Side-chain preferences of a minibinder against a Negativicutes phage related protein

The starting design is an 86-residue minibinder that lays its second and third helices against a largely helical surface of its target, a phage related protein from Negativicutes. All structures and binding effects described here are computed, not measured.

Target sequence: MDELAQIKSYLRIDEDLVEDDELLKALVEAGKRYITTATGKAYKDNDAVMRLCLTLFVAHQYNDRTMVSKNNVQEYSHSLSDILKHIESSDDYEKVAK

Starting design: SRILREYRELLARLRALAREIGANLDLFFRIIEAEEGEEDVSSLLEVLITTIANEAIRRGKFTEDFMRRLNEVYEAWKEVRRRARQ

Backbone model:
Amino acid sequence: MDELAQIKSYLRIDEDLVEDDELLKALVEAGKRYITTATGKAYKDNDAVMRLCLTLFVAHQYNDRTMVSKNNVQEYSHSLSDILKHIESSDDYEKVAK
Amino acid sequence: SRILREYRELLARLRALAREIGANLDLFFRIIEAEEGEEDVSSLLEVLITTIANEAIRRGKFTEDFMRRLNEVYEAWKEVRRRARQ
């Protein structure tokens, strides 16, 4: 399953509903850059914690932009911060150059 | 697998604790429930335990009793992880 399809599955967006695919793709790319910048660690493909962090970022931004649901938007931002700190401090991830 | 079953039992206990403090962590649970790798589930559970503790603190619900019950899950998680890594 490709990354976009996986993200849509986690957000409970029907595979056949492609209306927001370009928005979601942009949020995924922005999320990877954000995670790298915030943690100093290279984004690690196929890593469960990275996937959780990316998915929370996308969910937060998607809900904010589409007004689909405002439930716990602030709560996700706190949880995202906690996960970023975990990634930053973990030796399981490779530091980016500079 | 038996290890995954044990982790899923811990996940159910964590869901109850999250509900008790009123934290909506549905996305966490959905992602963890979809994961099939033992080490991946283990890492996500550690993050979830920490998240629930922090949410309880932010909500003023990190009582001695809540802390004790959450720590019981943490200790059980450590034991399952120890066995999984043998």

Binder residues L27, F28 and I31 of helix 2 cover a mostly nonpolar patch around target Y10, L52, T55 and L56. From helix 3, L44 and V47 extend this core across target A48, V49 and I83. Polar contacts surround it: binder R30 reaches the target backbone, while binder E35, R58 and R59 form salt bridges with target R51, D82 and E75, respectively. Each candidate is built on and compared with the reference, the best design so far. Mutations always refer to the binder.

The first candidate is R30F/R58V. R30 hydrogen-bonds to the backbone of target S9 and Y10 and lies against Y10 and R12, while R58 rests on target H78 and pairs with D82. The candidate ranks far worse, and the starting design remains the reference. No reliable bound arrangement emerges. Losing polar anchors on both helices is a plausible cause, but the two effects cannot be separated.

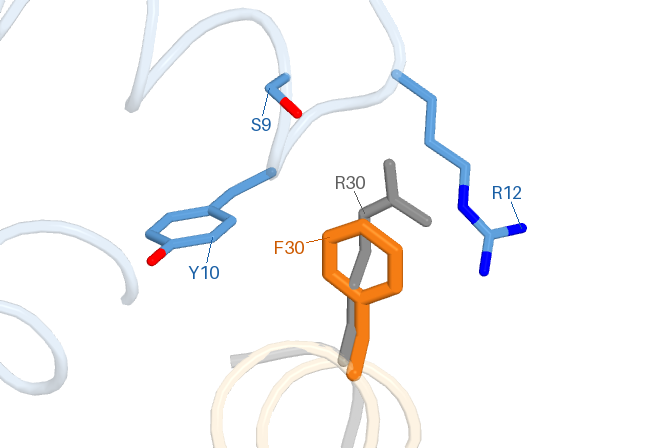
R30F beside target S9, Y10 and R12, with the old side chain in gray, the new one in orange and target residues in blue. Dashes in these pictures mark polar contacts in a single prediction; the text goes by what most predictions agree on, which may be fewer bonds.

F28I alters a helix 2 ring that contacts target L52, L56, S79 and I83. Computed binding goes up, and this candidate becomes the reference. I28 keeps only the contacts with the target leucines, which suggests that a compact branched side chain fits here more comfortably than a wider-reaching ring.

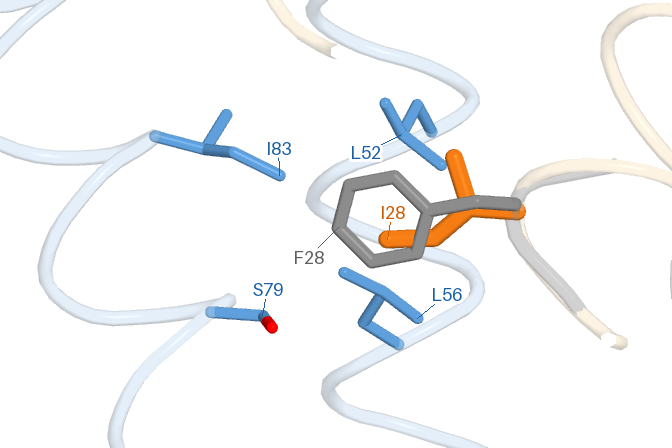
F28I with target L52, L56, S79 and I83.

L27K/D40E changes a leucine lying among target Y10, T55, L56 and Y76, and a helix 3 aspartate touching target A48. The pair is predicted to destabilize the complex severely and is dropped. The binder can no longer be placed with confidence. Burying a charged lysine in the nonpolar core is the likelier cause, although neither mutation is tested alone.

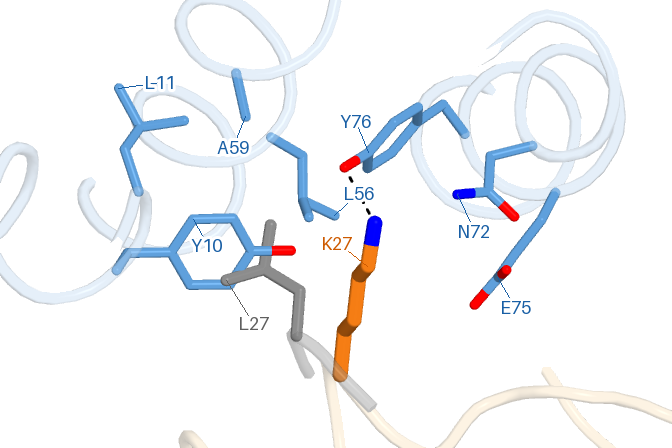
L27K among target Y10, L11, L56, A59, N72, E75 and Y76.

R30Y replaces the arginine that bonds to the backbone of target S9 and Y10 while sitting near the like-charged target R12. It ranks worse and is not kept. The tyrosine leans on target Y10 without making the backbone bonds. In this background, their loss may outweigh any relief from charge repulsion.

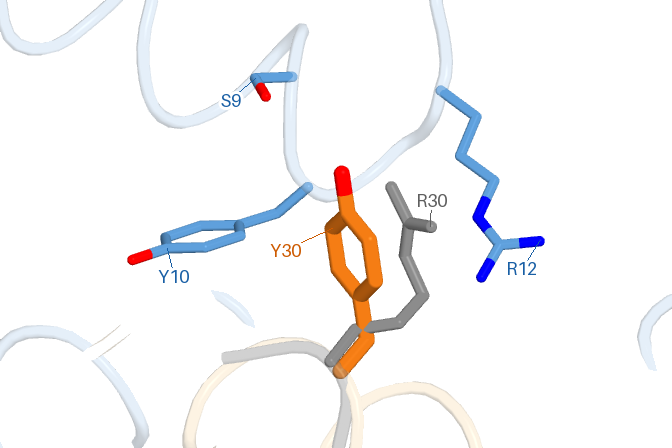
R30Y next to target S9, Y10 and R12.

In I28A/R58H, the residues replaced are the isoleucine on target L52 and L56 and the arginine on target H78 and D82. Computed binding falls sharply, so the reference stands. A28 only grazes target L52, and H58 has no lasting contact with the target. An underfilled core and a missing salt bridge could both contribute.

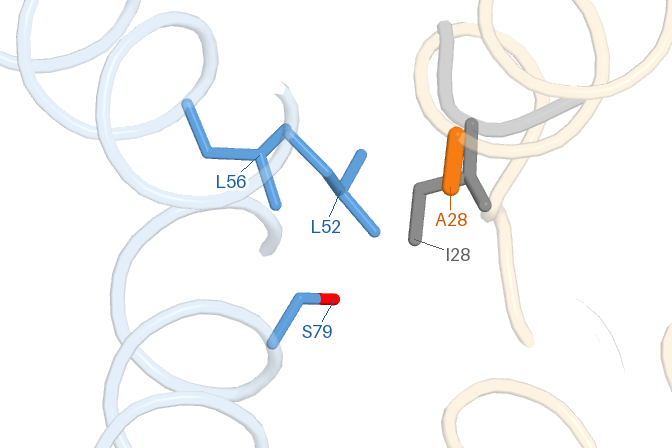
I28A with target L52, L56 and S79.

T51V changes a helix 3 threonine that only brushes target S79 and D82. The mutation is predicted to stabilize the complex and joins F28I in the reference. Binder V51 settles against target I83. Valine has nearly the shape of threonine with a methyl in place of the hydroxyl, so the gain probably comes from a better nonpolar match without added bulk.

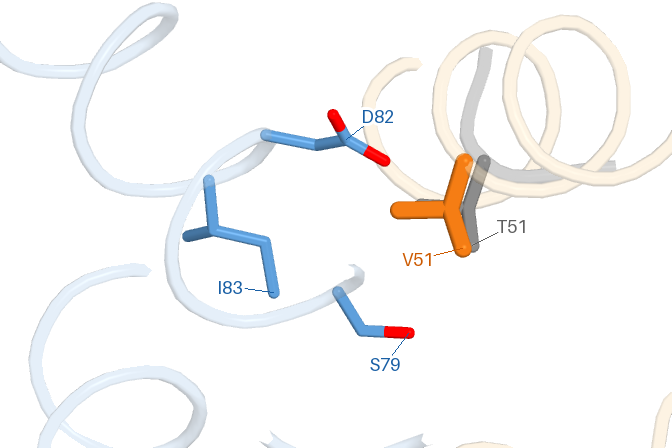
T51V near target S79, D82 and I83.

L44T acts on the helix 3 leucine that covers target A48, V49 and L52. The ranking hardly moves, and the leucine stays. T44 still meets target A48 and V49 but not L52, while binder L27 gains a backbone hydrogen bond to target Y76 and binder I28 also reaches that tyrosine. These adjustments may offset the shorter side chain.

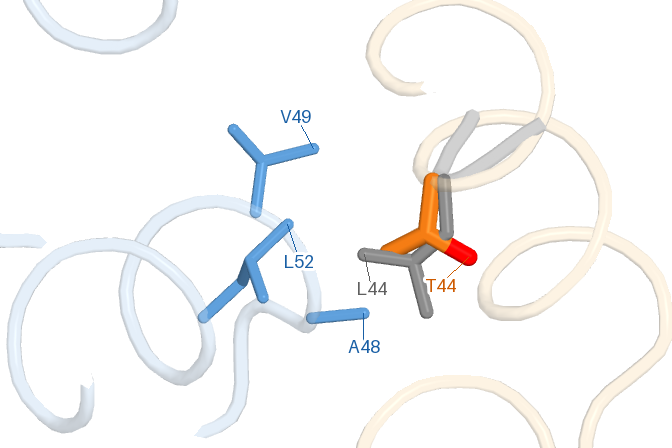
L44T with target A48, V49 and L52.

R30S/I31W changes neighbors on helix 2. R30 bonds to the backbone of target Y10 and touches R12, and I31 sits on target Y10, L52 and T55. This candidate ranks far below the reference and is discarded. S30 loses hold of the target, whereas W31 spreads further to target Q6 and R51. Elsewhere, binder E35 loses its salt bridge to target R51, binder I28 leaves target L56, and binder N24 loses its backbone bond to target E75. The large indole may disturb the seating of the helix, though the loss of the arginine could matter as much.

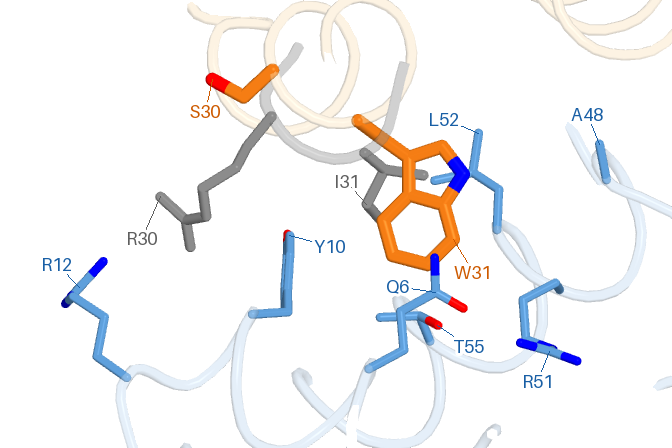
I31W and R30S among target Q6, Y10, R12, A48, R51, L52 and T55.

N24V/N54S replaces two asparagines. N24, in the loop before helix 2, hydrogen-bonds to target N72 and has a backbone bond with E75, while N54 on helix 3 both touches and bonds to target D82. Computed binding goes down, and both asparagines are retained. V24 keeps the backbone bond but loses target N72, and S54 bonds to target D82 without lying against it. Either loss may be responsible, and new contacts from binder L25 to target E75 and binder L27 to target T55 apparently do not compensate.

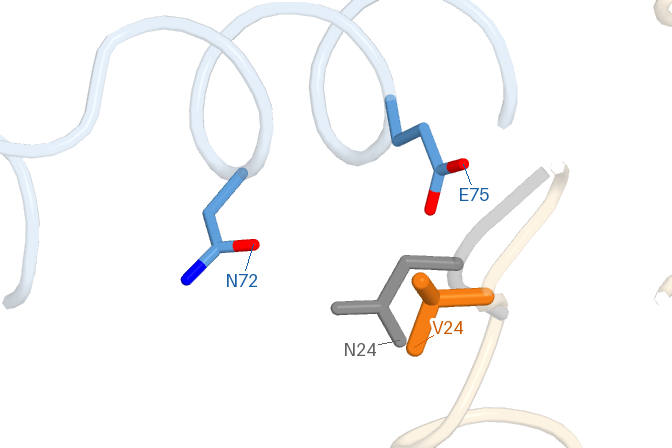
N24V beside target N72 and E75.

N24L/R30Y alters the same loop asparagine, by target N72 and E75, together with the arginine by target Y10 and R12. The result is level with the reference, which is unchanged. L24 retains the backbone bond to target E75, and Y30 lies against target Y10 and R12. Binder L25 and E35 gain hydrogen bonds to target E75 and Y10, respectively, while binder L27 leaves Y10. Since R30Y alone ranks worse on an earlier reference, these rearrangements may make up for it here.

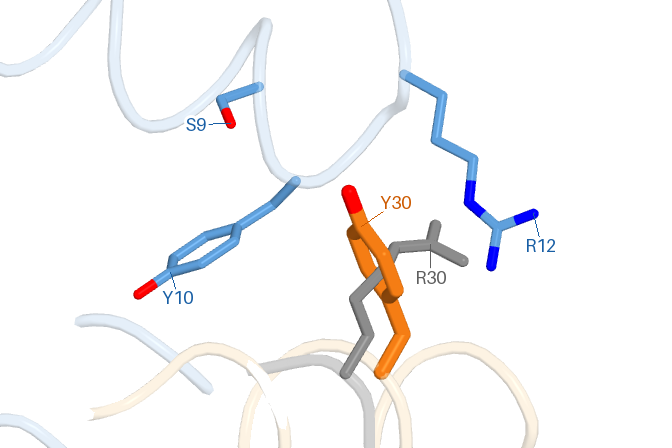
R30Y, from N24L/R30Y, with target S9, Y10 and R12.

A34M/E55Q involves a helix 2 alanine just within reach of target Y10 and a helix 3 glutamate near the like-charged target D82. Predicted stability is essentially the same, and neither mutation is adopted. M34 makes fuller contact with target Y10, Q55 skims target E75, H78 and S79, and binder L27 reaches target L11. These seemingly helpful changes do not explain the flat result.

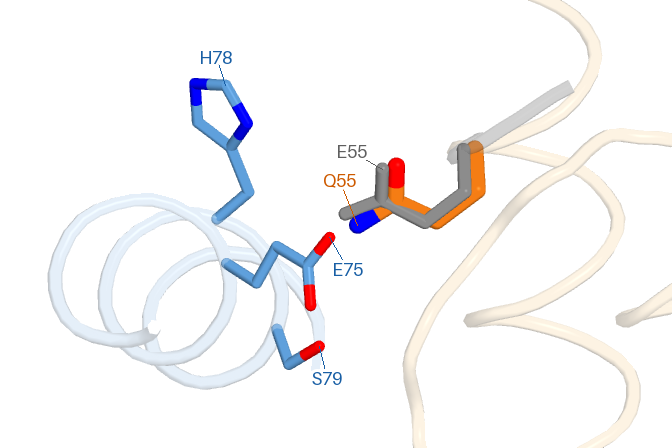
E55Q near target E75, H78 and S79.

D40N removes the charge from the aspartate that rests on target A48. Computed binding holds steady, so D40 remains. The asparagine makes the same contact, suggesting that charge matters little at this position.

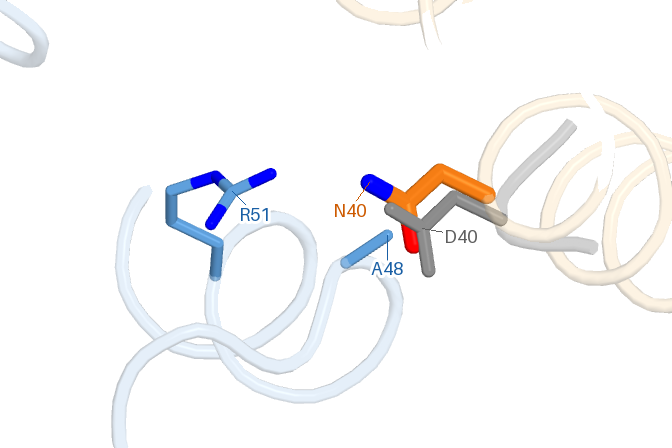
D40N with target A48 and R51.

I31Y puts a phenol ring in place of the isoleucine on target Y10, L52 and T55. It is predicted to destabilize the complex and is set aside. Y31 contacts target Y10, R51 and L52, leaves T55, and hydrogen-bonds to the backbone of target A48. That bond may not repay the cost of taking the hydroxyl out of water and fitting it into the interface.

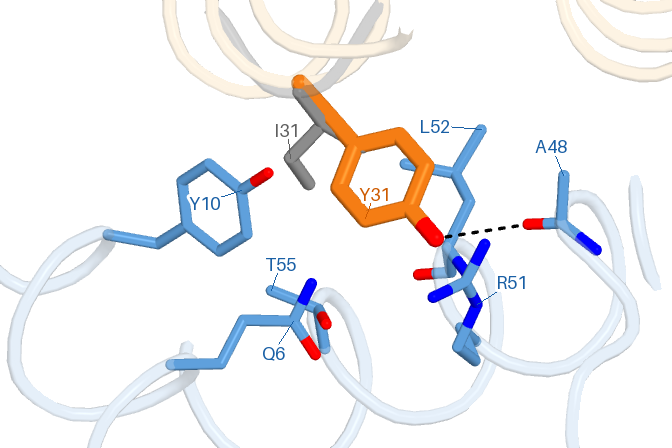
I31Y among target Q6, Y10, A48, R51, L52 and T55.

N54K/R58Q changes the helix 3 residues that engage target D82, N54 through a hydrogen bond and R58 through a salt bridge as it lies along target H78. The candidate ranks worse and is not carried forward. K54 touches target D82 without a polar bond, and Q58 has only a glancing contact with target H78, although binder N24 now rests against target E75. Depriving D82 of its bonding partners is the likely cost, and a nearby lysine does not appear to replace them.

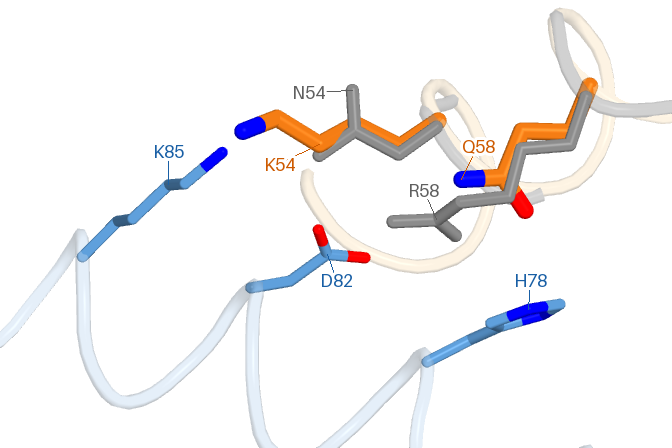
N54K and R58Q with target H78, D82 and K85.

I31V/E46D shortens the isoleucine on target Y10, L52 and T55 and a helix 3 glutamate at the fringe of target H86. It ranks about even with the reference, which stays in place. V31 keeps target Y10 and L52, and D46 remains marginal. Target T55 loses its contact with position 31 but gains one with binder L27, which may explain the tolerance.

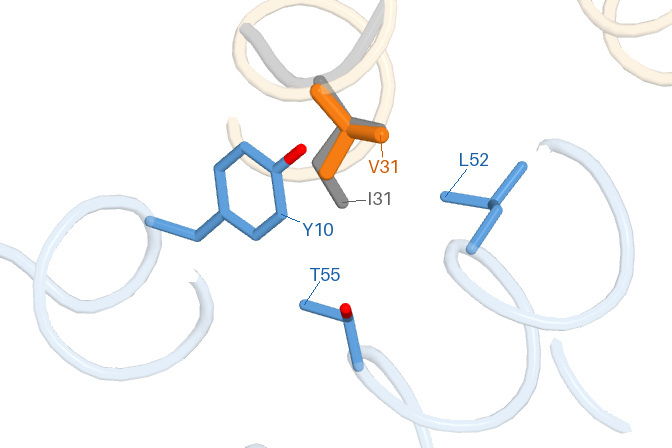
I31V beside target Y10, L52 and T55.

I31M exchanges the same branched residue, on target Y10, L52 and T55, for an unbranched one. There is no clear change in computed binding, and the mutation is not kept. M31 preserves those contacts and extends to target R51. Its flexible nonpolar chain seems to adapt to the site without offering a net advantage.

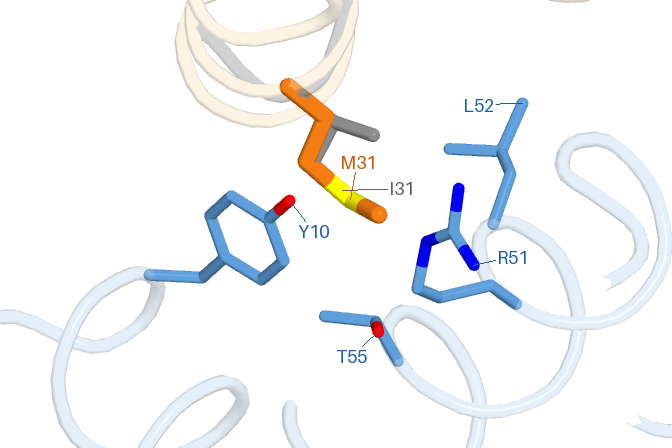
I31M with target Y10, R51, L52 and T55.

I31F/T50K pairs another change to the isoleucine on target Y10, L52 and T55 with one at a helix 3 threonine that has no persistent target contact. Computed binding rises, and the candidate becomes the reference. F31 lies against target Y10, R51 and L52, and K50 hydrogen-bonds to target H86. Binder D26 gains a salt bridge with target R12, binder R30 settles against target Y10, and binder L27 shifts from target Y10 to T55. The ring may fill the site without the burden of tyrosine's hydroxyl, and lysine has a reach that threonine lacks, but neither mutation can be credited alone.

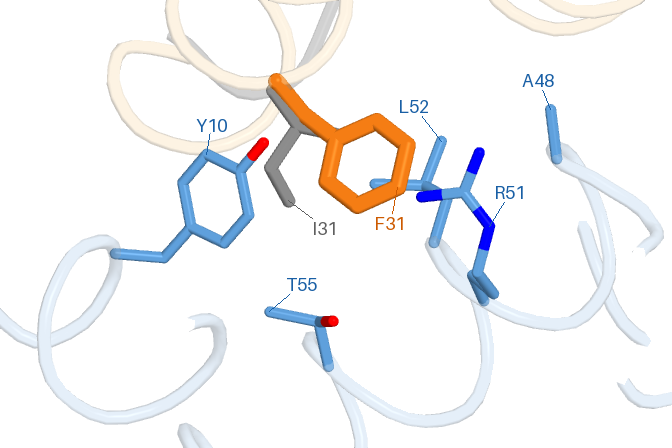
I31F among target Y10, A48, R51, L52 and T55.

The best design overall carries F28I/I31F/T50K/T51V. It ranks far better than the starting design, and its interface is predicted with confidence.

Final design: SRILREYRELLARLRALAREIGANLDLIFRFIEAEEGEEDVSSLLEVLIKVIANEAIRRGKFTEDFMRRLNEVYEAWKEVRRRARQ

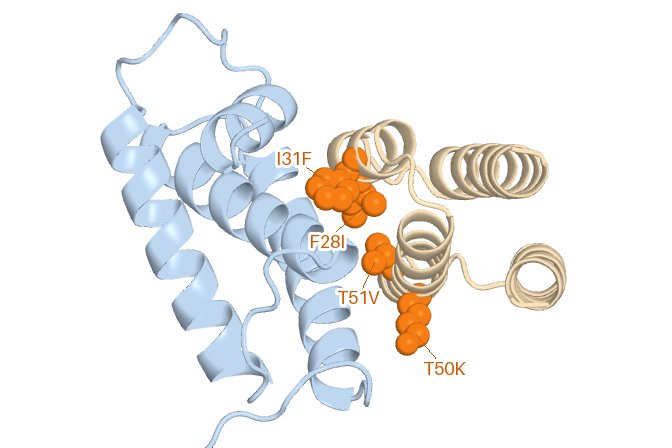
The whole final complex, with the target in pale blue, the binder in pale orange and the side chains that differ from the start as orange spheres.

The predictions favor a well-fitted nonpolar core at binder positions 27, 28 and 31, over target Y10, L52, T55, L56 and Y76. Leucine serves at 27, and isoleucine is preferred to phenylalanine at 28. Position 31 accommodates isoleucine, methionine or, alongside E46D, valine, and phenylalanine ranks best in combination with K50, which reaches target H86. On helix 3, L44 and V47 continue the nonpolar surface and valine is preferred to threonine at 51. Binder positions 34, 40, 44, 46 and 55 tolerate the changes tried without a gain.

Around the core, the predictions favor keeping binder N54 and R58 on target D82, and binder R30 on the backbone of target Y10, although tyrosine at 30 is tolerated alongside N24L. The best design also retains the salt bridges from binder E35 and R59 to target R51 and E75, which no mutation tests directly. Tyrosine at 31 is disfavored. On the less direct evidence of paired mutations, so are lysine at 27, alanine at 28, tryptophan at 31 and removal of the arginine at 58.